The target is a bacterial DUF6504 domain-containing protein, and the binder is a nanobody. Every structure and binding effect here is computed by a predictive model, not measured.

Target: MDYEKIDVVCHSGYRANERPVAFVHQGRGWEVREIIDRWCEGSLDSTRPEINYFKVRTQEGRVFLLRYLSLFDAWSVHVP

Starting design: QVQLQESGGGLVQAGGSLRLSCVASGRLSSNSLNVWFRQAPGKERKFVAAISSRATFYAESVKGRFTISRDNAKNTVHLQMNSLKPEDTAVYYCHSYDKGTRRDYWGKGTQVTVSS

Structure prediction before any mutation:
Amino acid sequence: MDYEKIDVVCHSGYRANERPVAFVHQGRGWEVREIIDRWCEGSLDSTRPEINYFKVRTQEGRVFLLRYLSLFDAWSVHVP
Amino acid sequence: QVQLQESGGGLVQAGGSLRLSCVASGRLSSNSLNVWFRQAPGKERKFVAAISSRATFYAESVKGRFTISRDNAKNTVHLQMNSLKPEDTAVYYCHSYDKGTRRDYWGKGTQVTVSS
């Protein structure tokens, strides 16, 4: 299950708790139309780093799963 | 601390062009993400264009008409706006995110008004 690093534009800036509005993947920009789902993984006892997931639909109708790893300040997209 | 200052806004007739500039007063990392947003009166702020070290990308409403670019030597990001339409009327905001410091920087905005 692979993720590729991407650049993400967020509504209020480049932060995990803000909704993504655009991203660049494989040399192509995608504009987010809506966030279908979002959730967080991580332990409240701090044994695992916090990961924020965003399932998004683009203006073209494509669905992508994005994640933000707060420990690394990094966005990635799931590659099937 | 980085401060951003937009310039180049103004009044222009439909079909005209404007070139916006955003100058940073401090060093911006080559890894920073630089974005233009715009906000029309009474509406949400909306994404216009972005540039990173890897690529550029644009909102659908401006593709083919607007071009974002960056001049690292001058710490400046530009937005070339061609074939302007009245619906492009808005305050345009420059934004920069520095991954090294995890800080967001915003300019105060520059007004663009497109008359028919």
């Amino acid at each position: 299950m692979d993720y590729e690093k991407i650049d993400v534009v967020c509504h209020s800036g480049y932060r995990a708790n803000e909704r993504p509005v655009a991203f660049v993947h494989q040399g192509r920009g995608w504009e987010v139309r809506e966030i279908i789902d979002r959730w967080c993984e991580g332990s409240l006892d701090s044994t695992r780093p916090e990961i924020n997931y965003f399932k998004v639909r683009t203006q073209e109708g494509r669905v992508f799963l994005l994640r933000y790893l707060s420990l690394f300040d990094a966005w990635s997209v799931h590659v099937p | 601390q980085v401060q951003l200052q937009e310039s180049g806004g103004g009044l222009v007739q439909a079909g005209g062009s404007l070139r916006l500039s955003c100058v940073a007063s401090g060093r911006l990392s080559s890894n920073s993400l630089n974005v233009w947003f715009r906000q029309a009166p009474g509406k949400e702020r909306k994404f216009v264009a972005a540039i990173s070290s890897r690529a550029t990308f644009y909102a659908e409403s401006v593709k083919g008409r607007f071009t974002i670019s960056r001049d690292n030597a001058k710490n400046t990001v530009h937005l070339q706006m061609n074939s302007l339409k009245p619906e492009d009327t808005a305050v345009y905001y420059c934004h920069s995110y520095d991954k090294g410091t995890r800080r967001d920087y915003w300019g105060k905005g520059t007004q663009v008004t497109v008359s028919s």

Residues are numbered sequentially along each chain, not by an antibody scheme. The binder's Leu33, Val35, Phe47 and Phe57 gather around Val9 on a target strand. CDR2 also meets target Asp7, while CDR3 reaches target Tyr14, Arg15 and Asp73. Each mutant is made from, and compared with, the best design so far, called the incumbent. All substitutions are in the binder.

Problem: Asp104 in CDR3 forms a salt bridge with target Arg15. Does D104S impair predicted binding?

Solution: No, it is left about intact. Ser104 only grazes target Tyr14, while binder Lys99 gains a salt bridge with target Asp7. The original bridge seems dispensable or compensated, and the starting design stays.

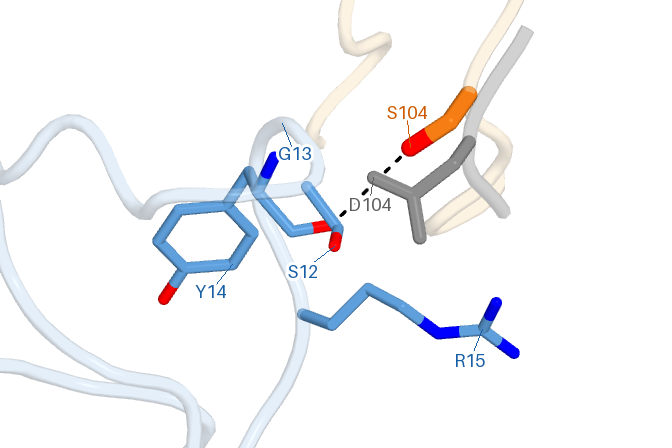
D104S beside target Tyr14 and Arg15, with the old side chain gray, the new one orange and target residues blue. In every panel, a dashed line is a polar contact in that particular model; only those that persist from model to model count as bonds in the text.

Problem: Phe57 in CDR2 lies against target Val9, Ala22, Phe23, Val24 and Gly29. Does F57Y render the binder less effective in the model?

Solution: Yes, less effective, and it is dropped. No reliable pose emerges, but the added hydroxyl may fit poorly on this largely nonpolar patch.

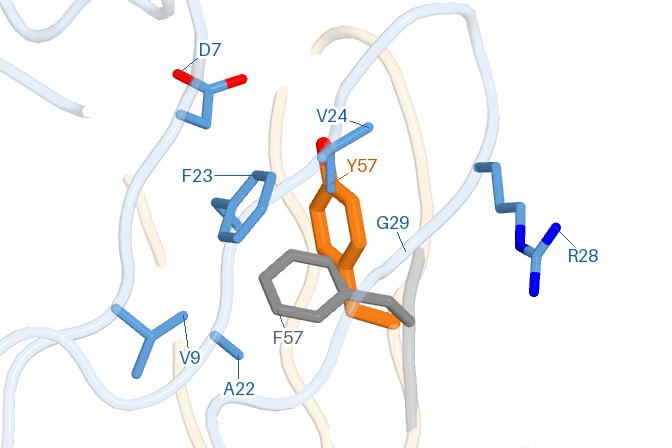
F57Y overlaid on the incumbent's pose, near target Ala22, Phe23 and Val24.

Problem: Ala50 in CDR2 brushes target Val9. Is A50H predicted to improve binding?

Solution: No, it stays about the same, so Ala50 remains. His50 packs against target Val9, but binder Phe57 loses target Val24, perhaps offsetting the gain.

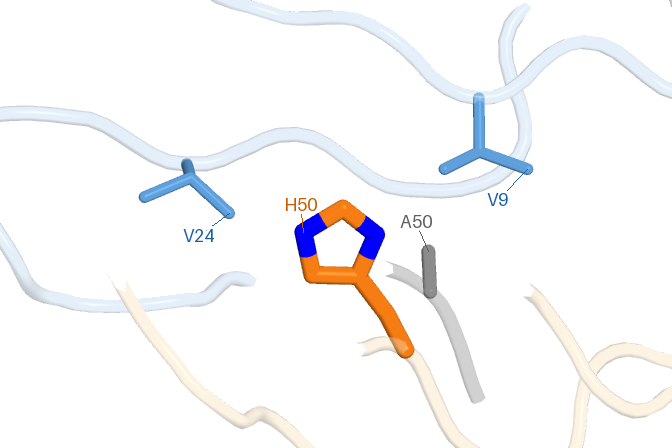
A50H with target Val9 and Val24.

Problem: In CDR2, Arg54 bonds to target Asp7 and the Lys5 backbone, and Ala59 skims target Glu31. In CDR3, Arg102 pairs with target Asp73 and hydrogen-bonds to the target backbone at Arg15, Ser70 and Leu71. Could R54D, A59H and R102W together cost the binder some modelled grip?

Solution: Yes, the predicted grip loosens greatly, and all are discarded. The pose is uncertain and no single substitution can be blamed, though removing arginines from target aspartates, and putting a negative charge near one, is plausibly costly.

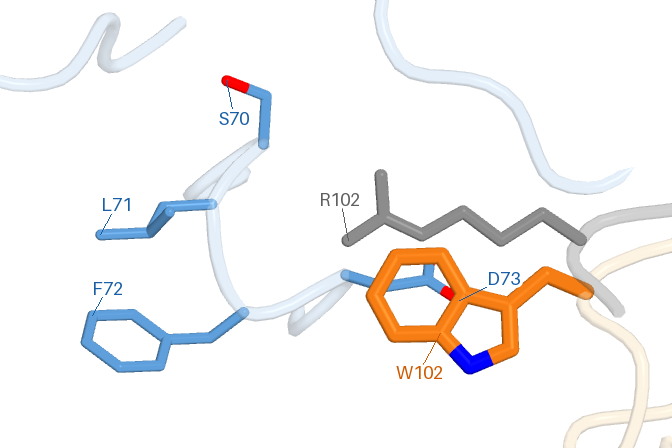
R102W overlaid on the incumbent's pose, near target Ser70, Leu71 and Asp73.

Problem: Tyr97 in CDR3 rests on target Tyr14 and Asp73, hydrogen-bonding to the latter. Is the Y97V mutant expected to bind more tightly than the incumbent?

Solution: No, less tightly, and it is set aside. Its placement is unreliable, but a short, nonpolar valine presumably cannot engage target Asp73.

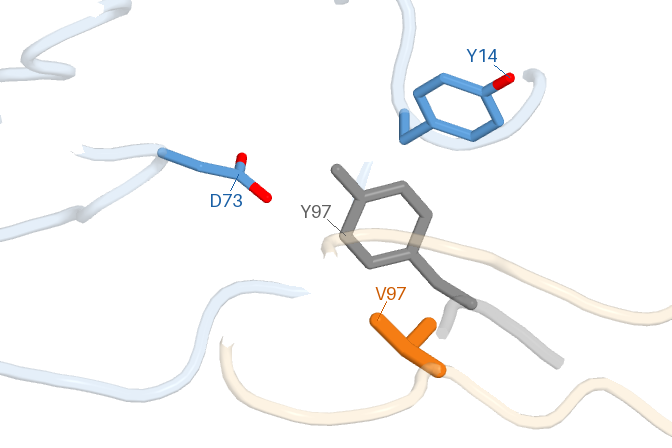
Y97V with target Tyr14 and Asp73.

Problem: Ser52 in CDR2 hydrogen-bonds to target Asp7, Tyr97 to target Asp73, and Asp104 pairs with target Arg15. Do S52T, Y97R and D104N impair predicted binding?

Solution: No, they improve it, and this mutant becomes the incumbent. Thr52 keeps the hydrogen bond, Arg97 forms salt bridges with target Glu18 and Asp73, and Asn104 has no stable partner. A more positive CDR3 probably suits these acids, although the credit cannot be divided.

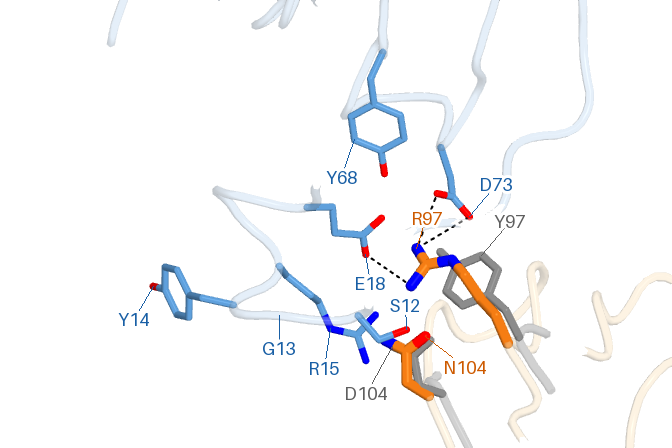
Y97R and D104N near target Arg15, Glu18 and Asp73.

Problem: Phe57 now covers target Val9, Ala22, Phe23 and Val24. Does F57V render the binder less effective in the model?

Solution: No, more effective, and Val57 is carried forward. It sits against target Ala22, Gly29 and Trp30. Binder Phe47 gains target Glu31 and binder Ala55 gains target Gly27, though Arg54 loses its bridge to target Asp7. The smaller side chain may let CDR2 settle closer.

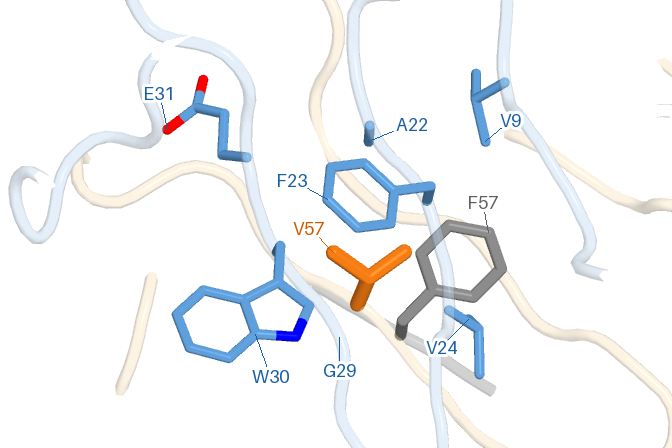
F57V with target Ala22, Gly29 and Trp30.

Problem: Leu33 in CDR1 touches target Val9, Val57 meets target Ala22, Gly29 and Trp30, and Arg97 pairs with target Asp73. Are L33H, V57I and R97M predicted to improve binding?

Solution: No, it worsens, and the incumbent stands. His33 hydrogen-bonds to the backbone of target Val8, and Ile57 trades target Trp30 for Phe23 and Val24. Met97 cannot keep the salt bridge, and binder Lys99 loses one with target Asp7. The missing charge pairs may outweigh the new contacts.

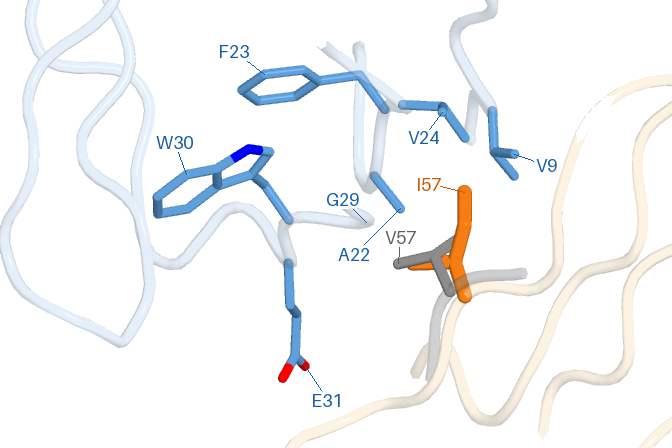
V57I with target Ala22, Phe23, Val24 and Gly29.

Problem: Leu33 contacts target Val9, Tyr58 in CDR2 grazes target Glu31, and Arg97 bridges to target Asp73. Could L33W, Y58H and R97N cost some modelled grip?

Solution: Yes, the predicted grip loosens sharply, so none is kept. Trp33 spreads over target Asp7, Val8 and Val9, but His58 and Asn97 hold nothing steadily, and Val57 loses target Ala22 and Trp30. The bulky indole may displace CDR2, compounding the lost bridge.

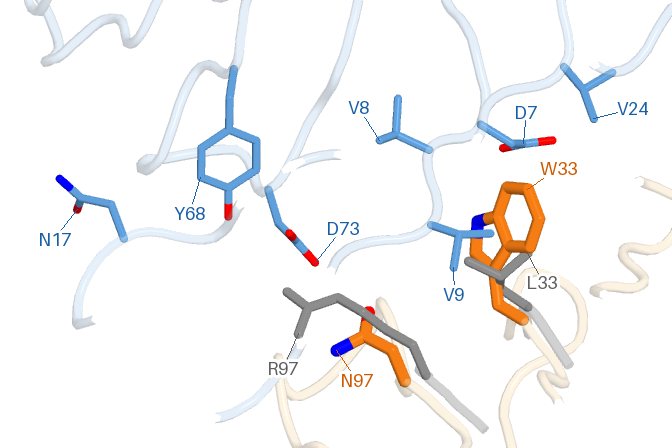
L33W and R97N near target Asp7, Val8, Val9 and Asp73.

Problem: Val57 rests on target Ala22, Gly29 and Trp30, Arg97 pairs with target Asp73, and Asn104 has no stable partner. With V57F, R97Y and N104D, is the mutant expected to bind more tightly than the incumbent?

Solution: No, far less tightly, and it is rejected. Phe57 misses target Trp30, Tyr97 offers target Asp73 a hydrogen bond instead of a salt bridge, and Asp104 only skims target Gly13 and Arg15. Thr52, the sole remaining change from the start, apparently cannot sustain the gains alone.

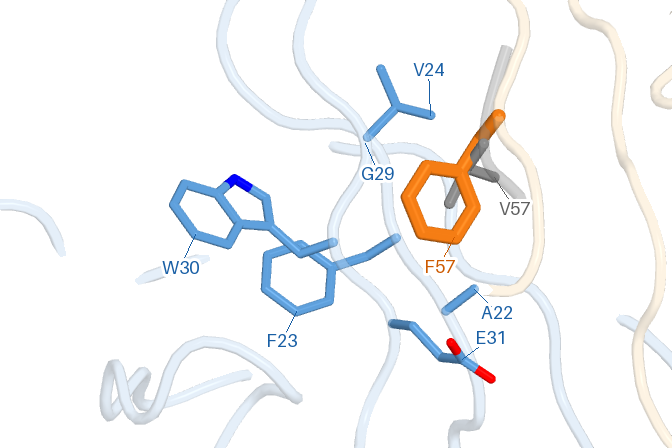
V57F with target Ala22, Val24 and Gly29.

Problem: Val57 occupies the same patch, Lys99 in CDR3 pairs with target Asp7, and Asn104 remains unpartnered. Do V57T, K99I and N104H impair predicted binding?

Solution: Yes, severely, and the incumbent stays. Thr57 hydrogen-bonds to the backbone of target Trp30 but leaves Ala22. Ile99 barely reaches target Asp7, and His104 brushes target Gly13 and Glu18. Lost charge pairing and poorer nonpolar packing could both contribute.

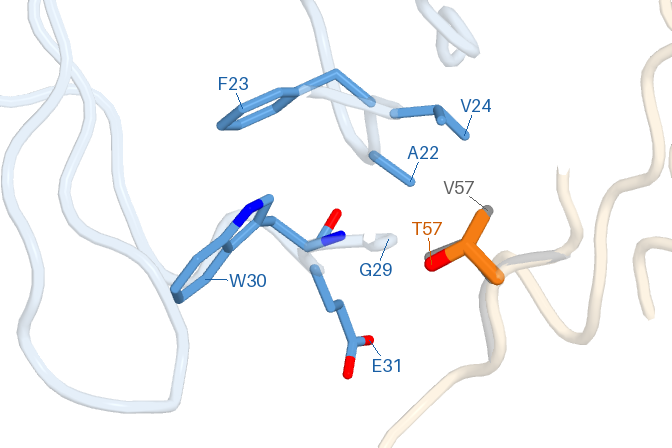
V57T with target Val24, Gly29 and Trp30.

Problem: Tyr58 skims target Glu31, while Arg97 and Lys99 pair with target Asp73 and Asp7, respectively. Do Y58W, R97L and K99S render the binder less effective in the model?

Solution: Yes, much less effective, and they are dropped. Trp58 still only skims target Glu31, Leu97 grazes target Arg15, and Ser99 has no lasting contact. Losing both salt bridges is the likeliest cause.

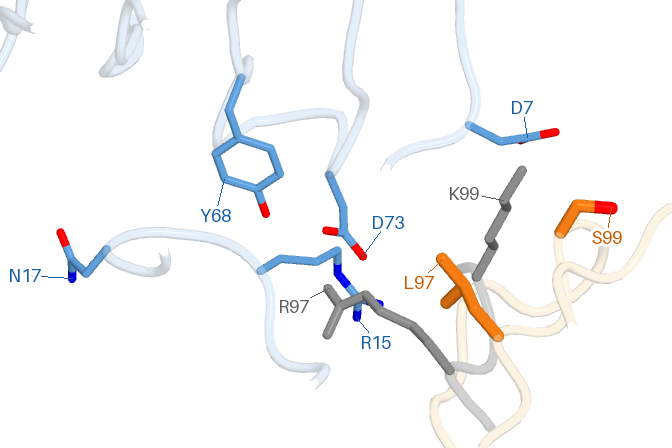
R97L and K99S near target Asp7, Arg15 and Asp73.

Problem: Ser53 in CDR2 makes no steady contact with the target. Is S53A predicted to improve binding?

Solution: No, it is essentially unchanged, and Ser53 stays. Ala53 is just as detached, suggesting the hydroxyl contributes little.

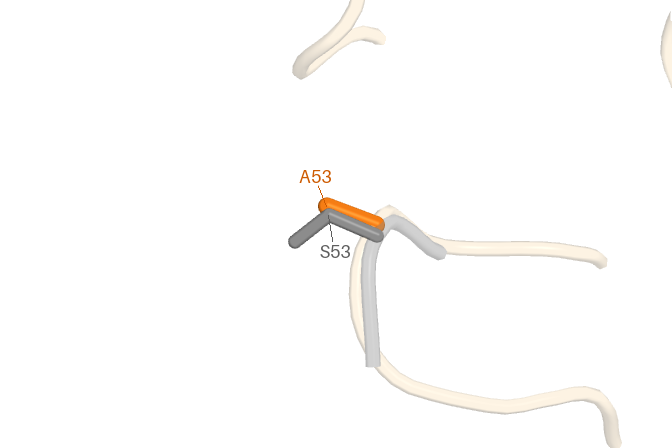
S53A, with no target residue near enough to draw.

Problem: Tyr58 grazes target Glu31, Arg102 lies on target Asp73 and hydrogen-bonds to the Ser70 backbone, and Asn104 is unpartnered. Could Y58R, R102I and N104V cost some modelled grip?

Solution: Yes, the predicted grip loosens, and none is retained. Arg58 hardly meets target Glu31, while Ile102 and Val104 make no stable contact. The suspect is R102I, since isoleucine's side chain cannot hydrogen-bond to the target's short helix.

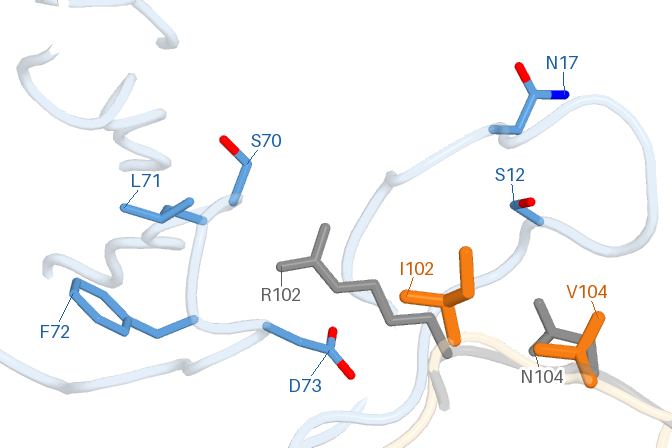
R102I and N104V near target Ser70, Leu71 and Asp73.

Problem: Val35 in CDR1 sits against target Val9. Is the V35Y mutant expected to bind more tightly than the incumbent?

Solution: No, less tightly, so Val35 remains. Tyr35 still touches target Val9, but binder Leu33 shifts from there to target Asp7. The ring may crowd this nonpolar cluster.

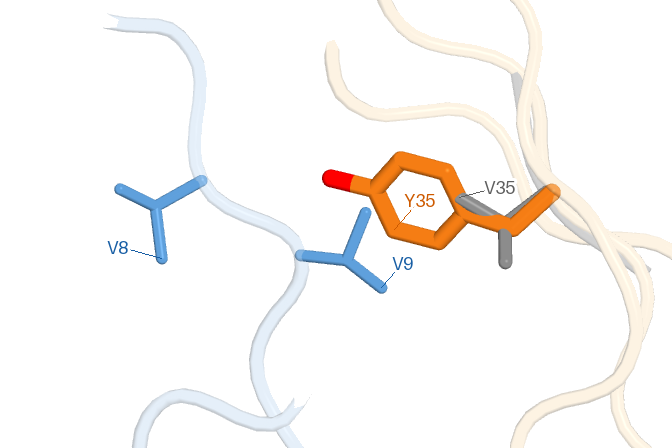
V35Y with target Val8 and Val9.

Problem: Thr56 in CDR2 brushes target Gly29. Does T56Q impair predicted binding?

Solution: No, it holds roughly level, and the incumbent is unchanged. Gln56 also merely brushes target Gly29, so the longer side chain seems to find nothing useful.

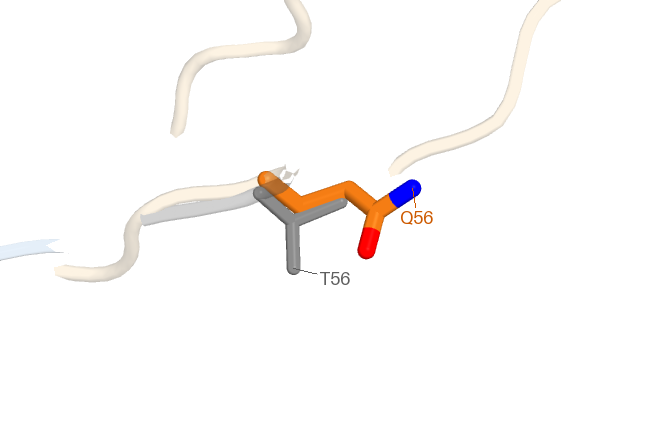
T56Q, with no target residue close enough to show.

Problem: Thr52 packs against target Asp7. Does T52S render the binder less effective in the model?

Solution: Yes, less effective, so Thr52 is kept. Ser52 only grazes target Asp7 and Val24. Both residues carry a hydroxyl, so threonine's methyl group probably adds packing or steadies the side chain.

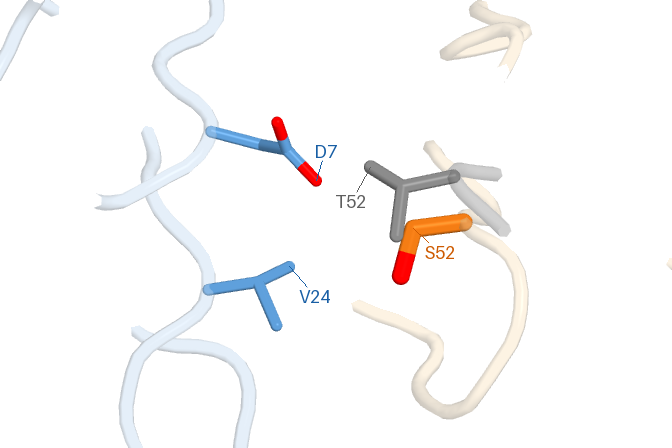
T52S with target Asp7 and Val24.

Problem: Leu33 rests against target Val9. Is L33I predicted to improve binding?

Solution: Yes, predicted binding rises, and this mutant becomes the incumbent. Ile33 touches target Asp7, Val8 and Val9 only lightly, so its own contacts do not explain the gain. Binder Thr52 regains its hydrogen bond to target Asp7 and Val57 reaches target Val24, suggesting that the changed branching helps CDR2 seat.

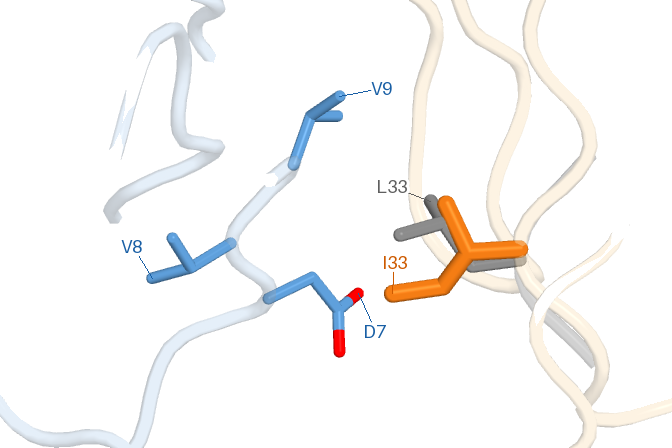
L33I with target Asp7, Val8 and Val9.

The best design overall carries L33I, S52T, F57V, Y97R and D104N. Its interface is confidently modelled, and its predicted binding is far better than the starting design's.

Final design: QVQLQESGGGLVQAGGSLRLSCVASGRLSSNSINVWFRQAPGKERKFVAAITSRATVYAESVKGRFTISRDNAKNTVHLQMNSLKPEDTAVYYCHSRDKGTRRNYWGKGTQVTVSS

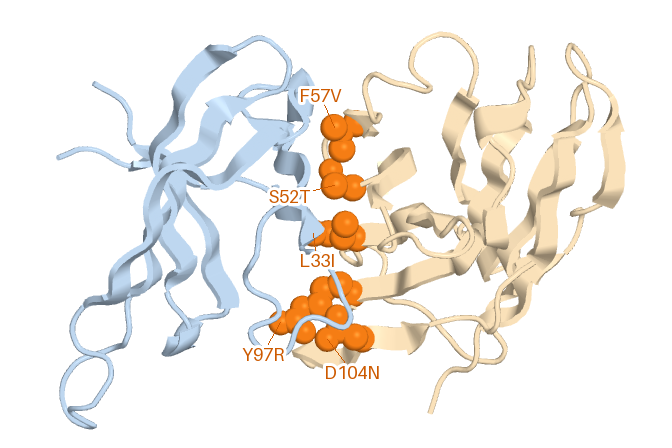
The final complex, with the target pale blue, the binder pale orange and side chains that differ from the start as orange spheres.

The predictions favor compact, nonpolar side chains against the target's strands: Val35 at target Val9, Ile33 alongside, and Val57 over target Ala22, Val24, Gly29 and Trp30. Framework Phe47 adds packing, though it was never varied.

Around this core, the predictions favor positive charges and hydrogen-bond donors facing the target's aspartates. Thr52, Arg54 and Lys99 serve target Asp7, while Arg97 and Arg102 serve target Asp73 and the neighboring helix backbone. The evidence for these basic residues comes from combined substitutions, so their individual shares are uncertain. Binder positions 50, 53, 56 and 104 each tolerate the single substitution tried. Avoid aromatic bulk at 35 and 57, serine at 52, and removing the positive charges that face target Asp7 and Asp73.